The target is a PKD domain-containing protein from Micrococcaceae.

Target sequence: MQPATVGSQPGPHTLRGQETNFYADATVQEFNITLLGQKVHITATPATYTWNYGDGTLWGPTISAGAPLPDERIGEQTKTSHIYTATGKYAINLTTHFNGTYTVNGGPNLPIPGQGNIASNPLGLTVWRAVTHNYADNCNENPNGVGC

Starting binder sequence: MSDPNRRPVLAEFEFEDPDGIRVTRRGWADFDDRTRILYAVVPLDDGSPYSLVVRQRIPDRVRIR

Predicted complex (target, then binder):
């Protein structure tokens, strides 16, 4: 079973104190196995997600796997975004909670009791801080700014 | 592109990575006078295609010309 692929915006670098958007592309997965001489077809369907942002913060179970933002909206809050409060290198994981069904020799679809859980590969994220800002158009506040 | 409140400003940023290494970058930022949000995509100059994205509200006491 393949884990979901997780992405971030921005990535692989972001700033502390700003929203970092996280999203995943979890998909329905299908398996064919032989069990006791019978052909079993298994379908695993993502249902809910638990985000581990790597800094002690968890979010979920939630129905949202997130989605990419257009470039001009990066930094906006989303349902799956997170603000880091400390610089560091973090590993982000998404656990996908699957519901399962199966067929035996092409028969009717039957539910598998319980949920499957699979964690994503870790997404690495380096969190920087902004130290200083100089604005050339604001020479009254920043006389040493570029263009002043 | 058609927002009359948004304008370019020239900015200098200093960033610090988790190991304490500092980088200074200059570039054009987009400033929205109504919201006072400064937005910039600042390339890392390390041969990679990656950038830091700055999106922050500038305090009212800071004048941006």
């Amino acid at each position: 079973m393949q884990p979901a692929t997780v992405g971030s915006q921005p990535g692989p670098h972001t700033l502390r104190g700003q929203e970092t958007n996280f999203y995943a592309d979890a998909t329905v997965q299908e398996f064919n196995i032989t069990l006791l001489g019978q052909k079993v077809h298994i379908t695993a369907t993502p249902a809910t997600y638990t985000w581990n942002y790597g800094d002690g913060t968890l979010w979920g179970p939630t129905i949202s796997a997130g989605a990419p933002l257009p470039d001009e909206r990066i930094g906006e809050q989303t349902k799956t975004s997170h603000i880091y409060t400390a610089t560091g290198k973090y590993a982000i994981n998404l656990t996908t909670h699957f519901n399962g069904t199966y067929t035996v020799n092409g028969g009717p679809n039957l539910p598998i009791p319980g949920q499957g859980n699979i964690a994503s590969n870790p997404l690495g994220l380096t969190v920087w801080r902004a130290v200083t800002h100089n604005y050339a158009d604001n020479c009254n506040e920043n006389p040493n700014g570029v263009g002043c | 592109m058609s927002d009359p409140n948004r304008r370019p400003v020239l900015a200098e940023f200093e960033f610090e990575d988790p190991d304490g290494i500092r980088v200074t970058r200059r570039g054009w930022a987009d400033f929205d006078d109504r919201t006072r949000i400064l937005y910039a995509v600042v390339p890392l100059d390390d041969g990679s295609p990656y950038s830091l994205v700055v999106r922050q509200r500038i305090p009212d006491r800071v004048r941006i010309r």

All structures and changes in binding described here are computed predictions, not measurements.

## Mutant 1

The binder loop substitution R61D is predicted to be harmless. Arg61 only grazes target Glu141, and aspartate finds no lasting partner, suggesting that this charge matters little. The starting design remains the current lead.

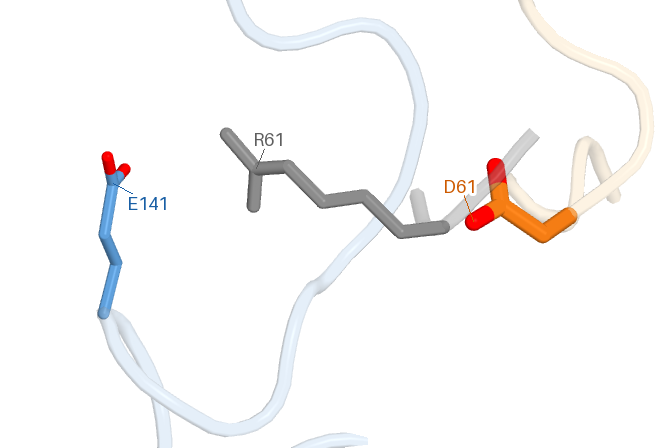
R61D near target Glu141, with the old side chain gray, the new one orange and the target blue. Only one of the repeated predictions is pictured each time, with dashes for its possible hydrogen bonds; a bond that most other predictions lack is treated as absent in the text.

## Mutant 2

Computed binding goes down with L10I in strand 1 and R63D and I64S in the binder's tail. Position 10 loses its backbone hydrogen bond to target Ala136 and its packing on Val146, while Ser64 gives up target Tyr135. Either could matter, as Arg63 had only marginal contacts to lose. None is kept.

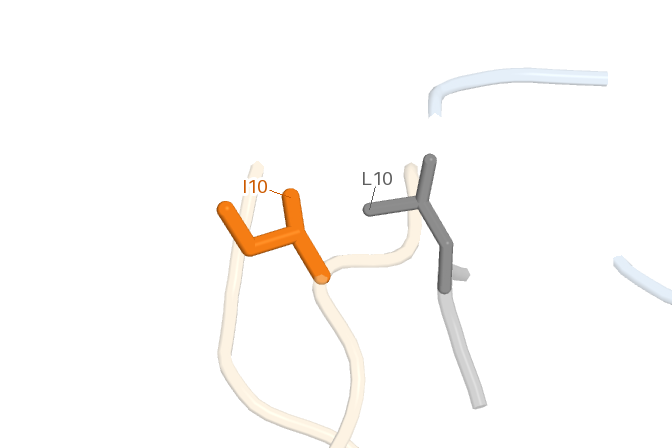
L10I, with the old binder superimposed on the new pose.

## Mutant 3

F15Y and E16L in strand 1, with Y39I in strand 3, are expected to reduce affinity sharply and are dropped. In the current lead, Phe15 rests against target Leu15, Trp128 and Ala130, Glu16 forms a salt bridge with target Arg129, and Tyr39 hydrogen-bonds to the backbone of target Asp71. The mutant cannot be placed reliably, so its contacts are unknown.

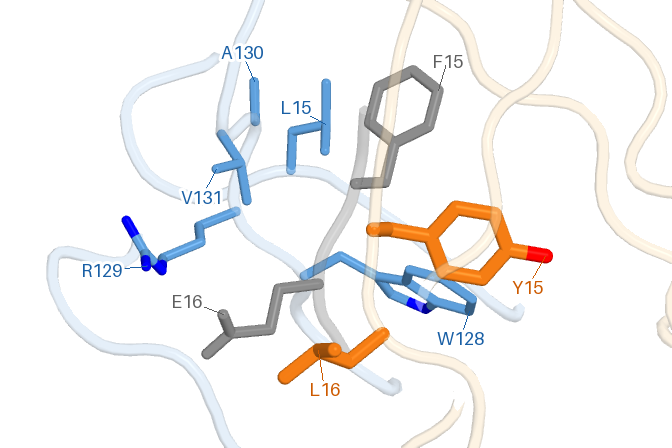
F15Y and E16L laid onto the earlier pose, beside target Leu15, Trp128, Arg129 and Ala130.

## Mutant 4

L10A leaves computed binding about the same and is not adopted. Alanine preserves the backbone bond to target Ala136 and touches target Val146 and Gly147, so leucine's bulk appears dispensable here.

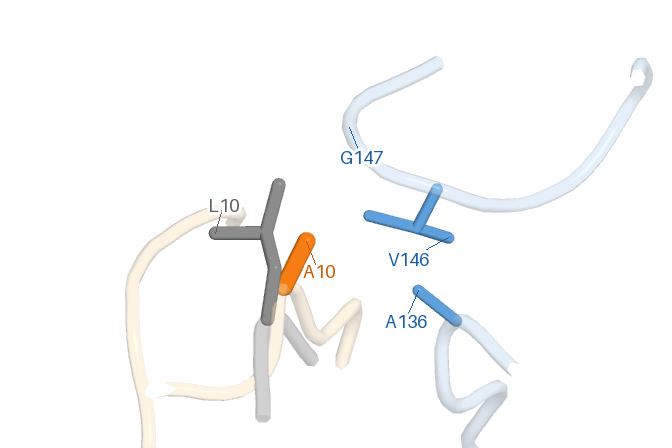
L10A with target Ala136, Val146 and Gly147.

## Mutant 5

F13T, in strand 1, is predicted to be very harmful and is discarded. Phe13 lies against target His133, whereas the threonine mutant has no dependable pose. A small polar side chain probably cannot replace the ring's packing, whether against the target or within the binder.

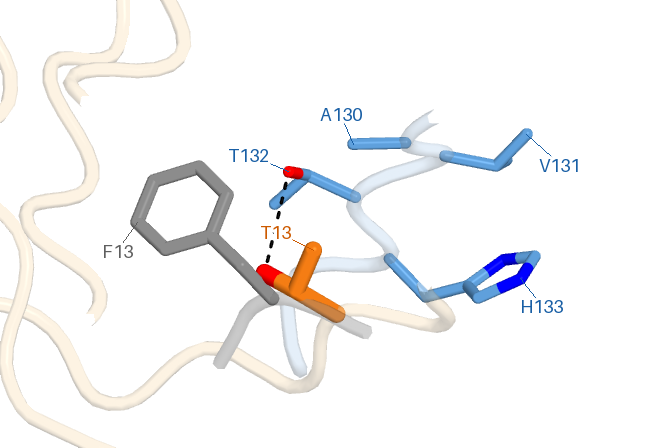
F13T beside target residues Ala130 to His133.

## Mutant 6

Together, D17E in strand 1 and R65L at the C terminus are expected to reduce affinity. Position 17 still touches target Trp128, while position 65 moves from target Asp137 to Ala136. Strand 1 gains a backbone bond to target His133 but loses those to Asn134 and Ala136, a rearrangement that may underlie the decline. The current lead stands.

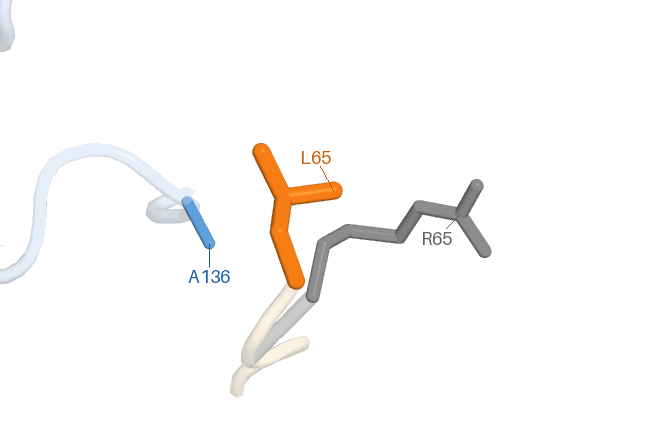
R65L near target Ala136, with the old binder superimposed on the new pose.

## Mutant 7

The loop substitutions P18M and R63S are predicted to be harmful as a pair and are not kept. Met18 retains target Gly88 and Thr126 but trades Val127 for Lys89, and Ser63 has no stable partner. Proline's rigidity may help shape the turn after strand 1, although its effect is not isolated.

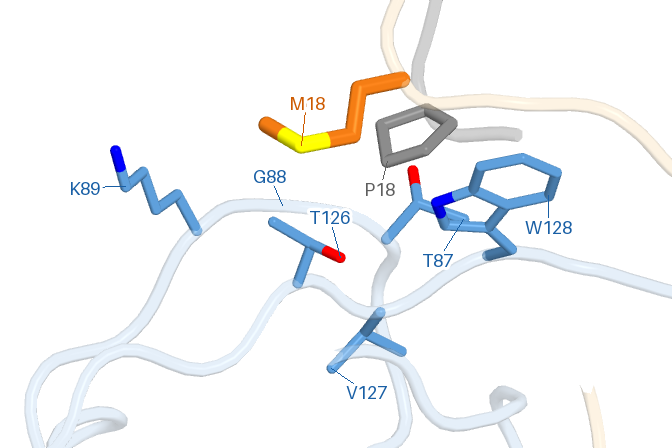
P18M among target Gly88, Lys89, Thr126 and Val127.

## Mutant 8

With V9R, R26N and Q56E, in strands 1, 2 and 4, computed binding goes down. Arg9 finds no steady partner, Asn26 loses target Val146, and Glu56 lacks glutamine's hydrogen bond to target His133. Binder Leu10 also lets go of target Ala136 and Val146, so the cost may be shared. All three are dropped.

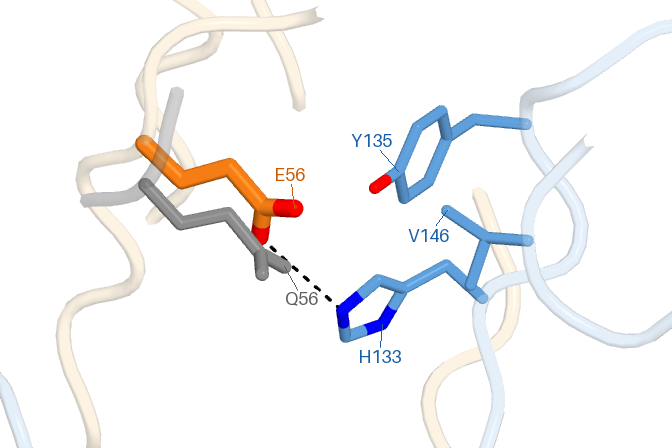
Q56E with target His133, Tyr135 and Val146.

## Mutant 9

Computed binding falls steeply with F15Y and E16H, and the current lead is unchanged. No trustworthy pose shows what becomes of the packing around target Trp128 or the salt bridge to target Arg129. F15Y is shared with mutant 3, suggesting that this hydrophobic patch tolerates a hydroxyl poorly, but both mutants also alter position 16.

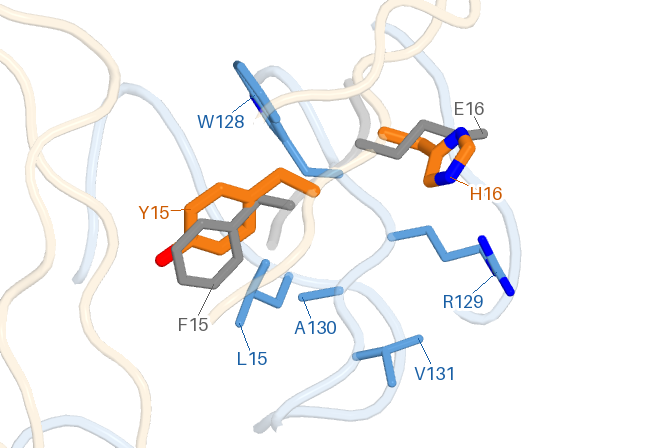
F15Y and E16H with target Leu15, Trp128, Arg129 and Ala130.

## Mutant 10

E12R in strand 1 and Y39F in strand 3 are together expected to enhance affinity. Position 12 exchanges its hydrogen bonds with target Asn134 for packing on Gly147 and Cys148 and a bond to the Cys148 backbone. Lacking a hydroxyl, Phe39 loses the bond to target Asp71 and rests on Glu72, while binder Arg55 gains bonds to the backbone of target Glu72 and Ile74. Either site could supply the gain. This mutant becomes the current lead.

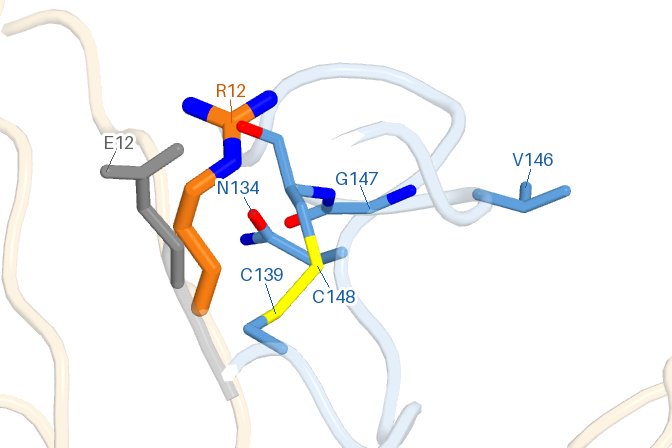
E12R with target Asn134, Val146, Gly147 and Cys148.

## Mutant 11

L10P, combined with the reversions R12E and F39Y, is predicted to be very harmful and is rejected. The binder shifts, and its contacts from positions 12 and 39 to target Gly147, Cys148 and Glu72 disappear. Proline lacks a backbone NH and may distort strand 1, compounding the loss of the previous gain.

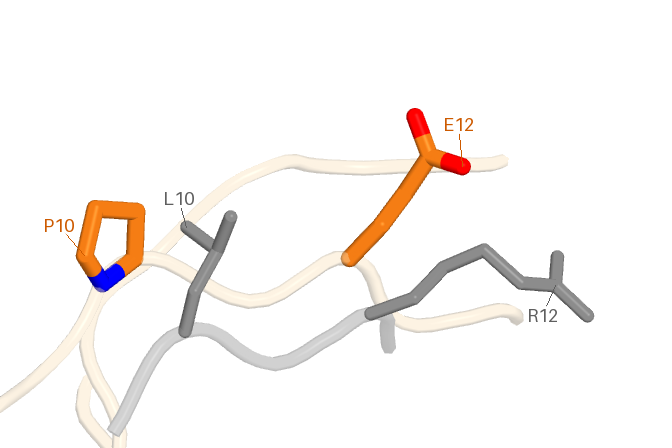
R12E and L10P, with the old binder superimposed on the new pose.

## Mutant 12

Computed binding goes up with E16T, which is carried forward. Threonine gives up the salt bridge to target Arg129 but keeps the backbone bond and packing there, and binder Arg12 gains a backbone bond to target His133. Beta-branched threonine favors extended structure, so better strand pairing may outweigh the lost charge pair.

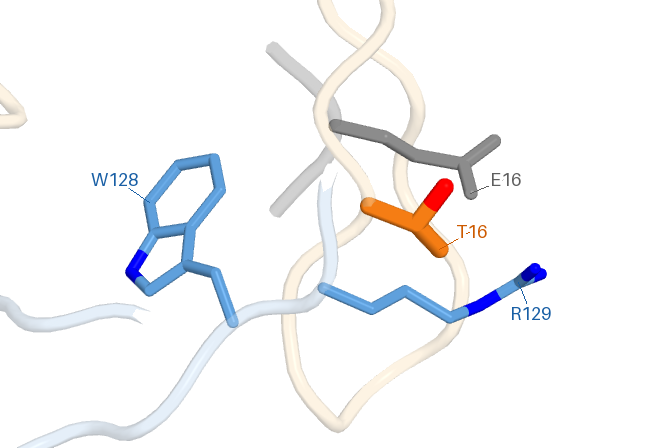
E16T beside target Trp128 and Arg129.

## Mutant 13

The reversion T16E, with Y50F in a loop, is expected to reduce affinity. The salt bridge to target Arg129 returns, but binder Arg12 loses its hold on target His133. Phe50 touches target Pro12 and His13 as tyrosine does, so the reversion is the likelier cause, consistent with mutant 12. Neither is kept.

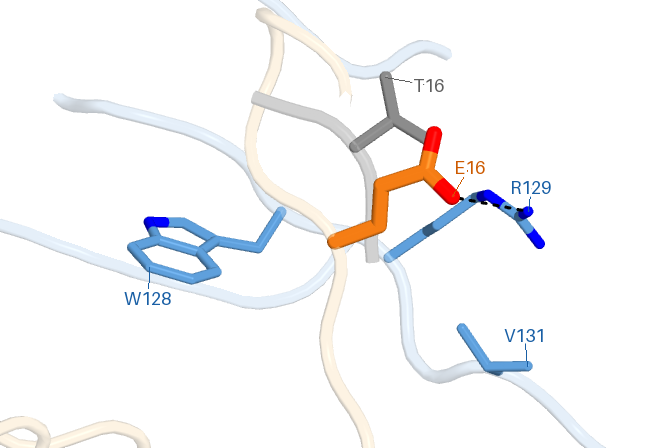
T16E with target Trp128, Arg129 and Val131.

## Mutant 14

L10K and A11M in strand 1, with R65N in the tail, are predicted to be helpful. Lys10 adds a backbone bond to target Tyr135, against which leucine only packed. Met11 lies on target His133 and Asn134, where alanine made little contact. Position 65 moves from target Ala136 to Asn134 and forms a backbone hydrogen bond there, as does binder Arg63. Fuller coverage of this target strand plausibly explains the joint gain, and the mutant becomes the current lead.

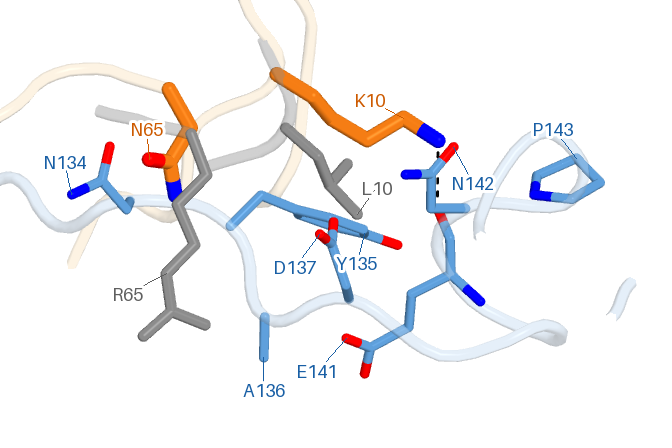
L10K and R65N with target Asn134, Tyr135 and Ala136.

## Mutant 15

R26M, F39M and V54A, in strands 2, 3 and 4, send computed binding far down and are discarded. Position 26 moves from target Tyr135 to Gly147, Met39 only brushes target Glu72, and Ala54 hardly reaches target Leu15. Binder Arg55 also loses its bonds to target Glu72 and Ile74. Looser packing at several sites is a likely cause.

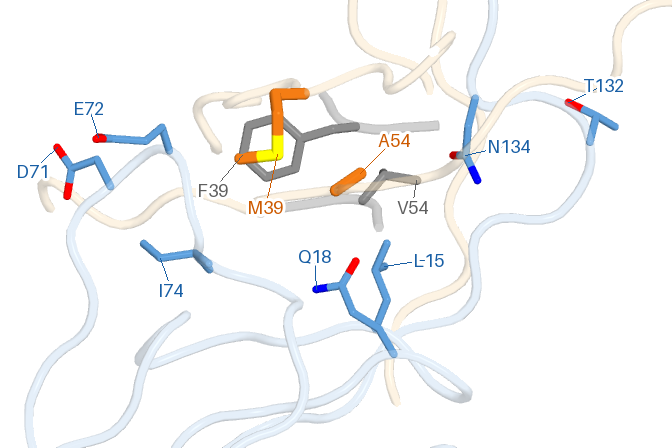
F39M and V54A with target Leu15, Gln18, Asp71, Glu72 and Ile74.

## Mutant 16

The loop substitution Y50D is expected to leave affinity essentially unchanged. Aspartate loses target Pro12 but stays against His13 and adds a hydrogen bond to it, perhaps an even trade. The current lead is retained.

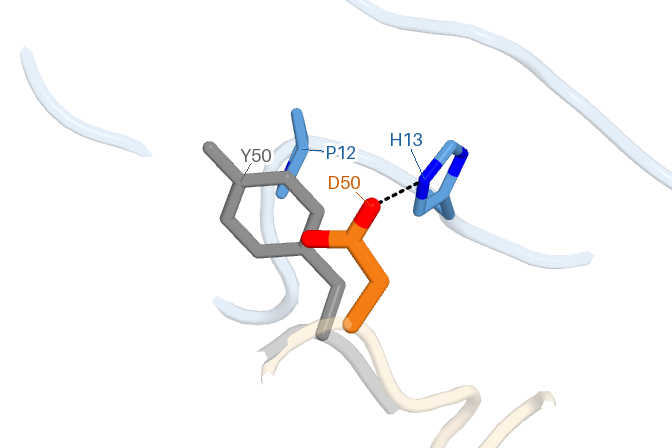
Y50D beside target Pro12 and His13.

## Final design and target preferences

The best design is mutant 14, which carries L10K, A11M, E12R, E16T, Y39F and R65N. It is predicted to bind far better than the starting design, with a confidently modelled interface.

Final binder sequence: MSDPNRRPVKMRFEFTDPDGIRVTRRGWADFDDRTRILFAVVPLDDGSPYSLVVRQRIPDRVRIN

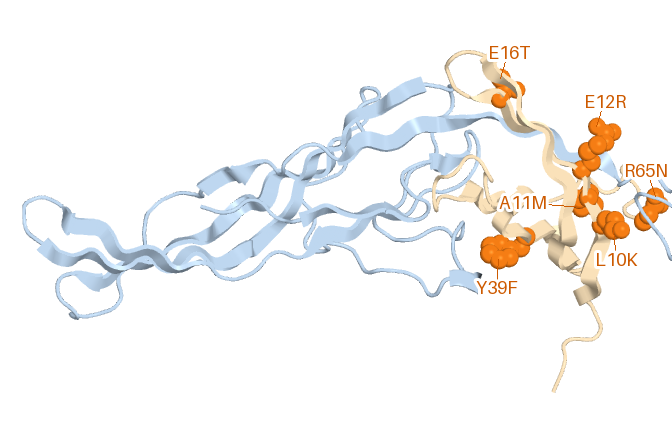
The final complex, with the target pale blue, the binder pale orange and side chains that differ from the start as orange spheres.

The predictions favor a binder whose first strand pairs with the target's backbone, joining binder positions 10, 12, 14 and 16 to target Tyr135, His133, Val131 and Arg129. Threonine is preferred to glutamate at 16, even at the cost of a salt bridge. Lys10, Met11, Arg12 and Asn65 appear to suit the stretch around target Asn134, though each arrives with other substitutions.

Hydrophobic packing supports this pairing. The evidence is most direct for keeping binder Phe13. Combined substitutions also point to Phe15 against target Leu15 and Trp128, Pro18 in the turn, Phe39 against target Glu72, and Val54 against target Leu15. Binder Leu52, Val53 and Arg55 extend the modelled interface but are untested, while positions 50 and 61 tolerate aspartate.

The predictions disfavor threonine at 13 and, less certainly, tyrosine at 15, proline at 10, and the loss of ring or bulk at 39 and 54.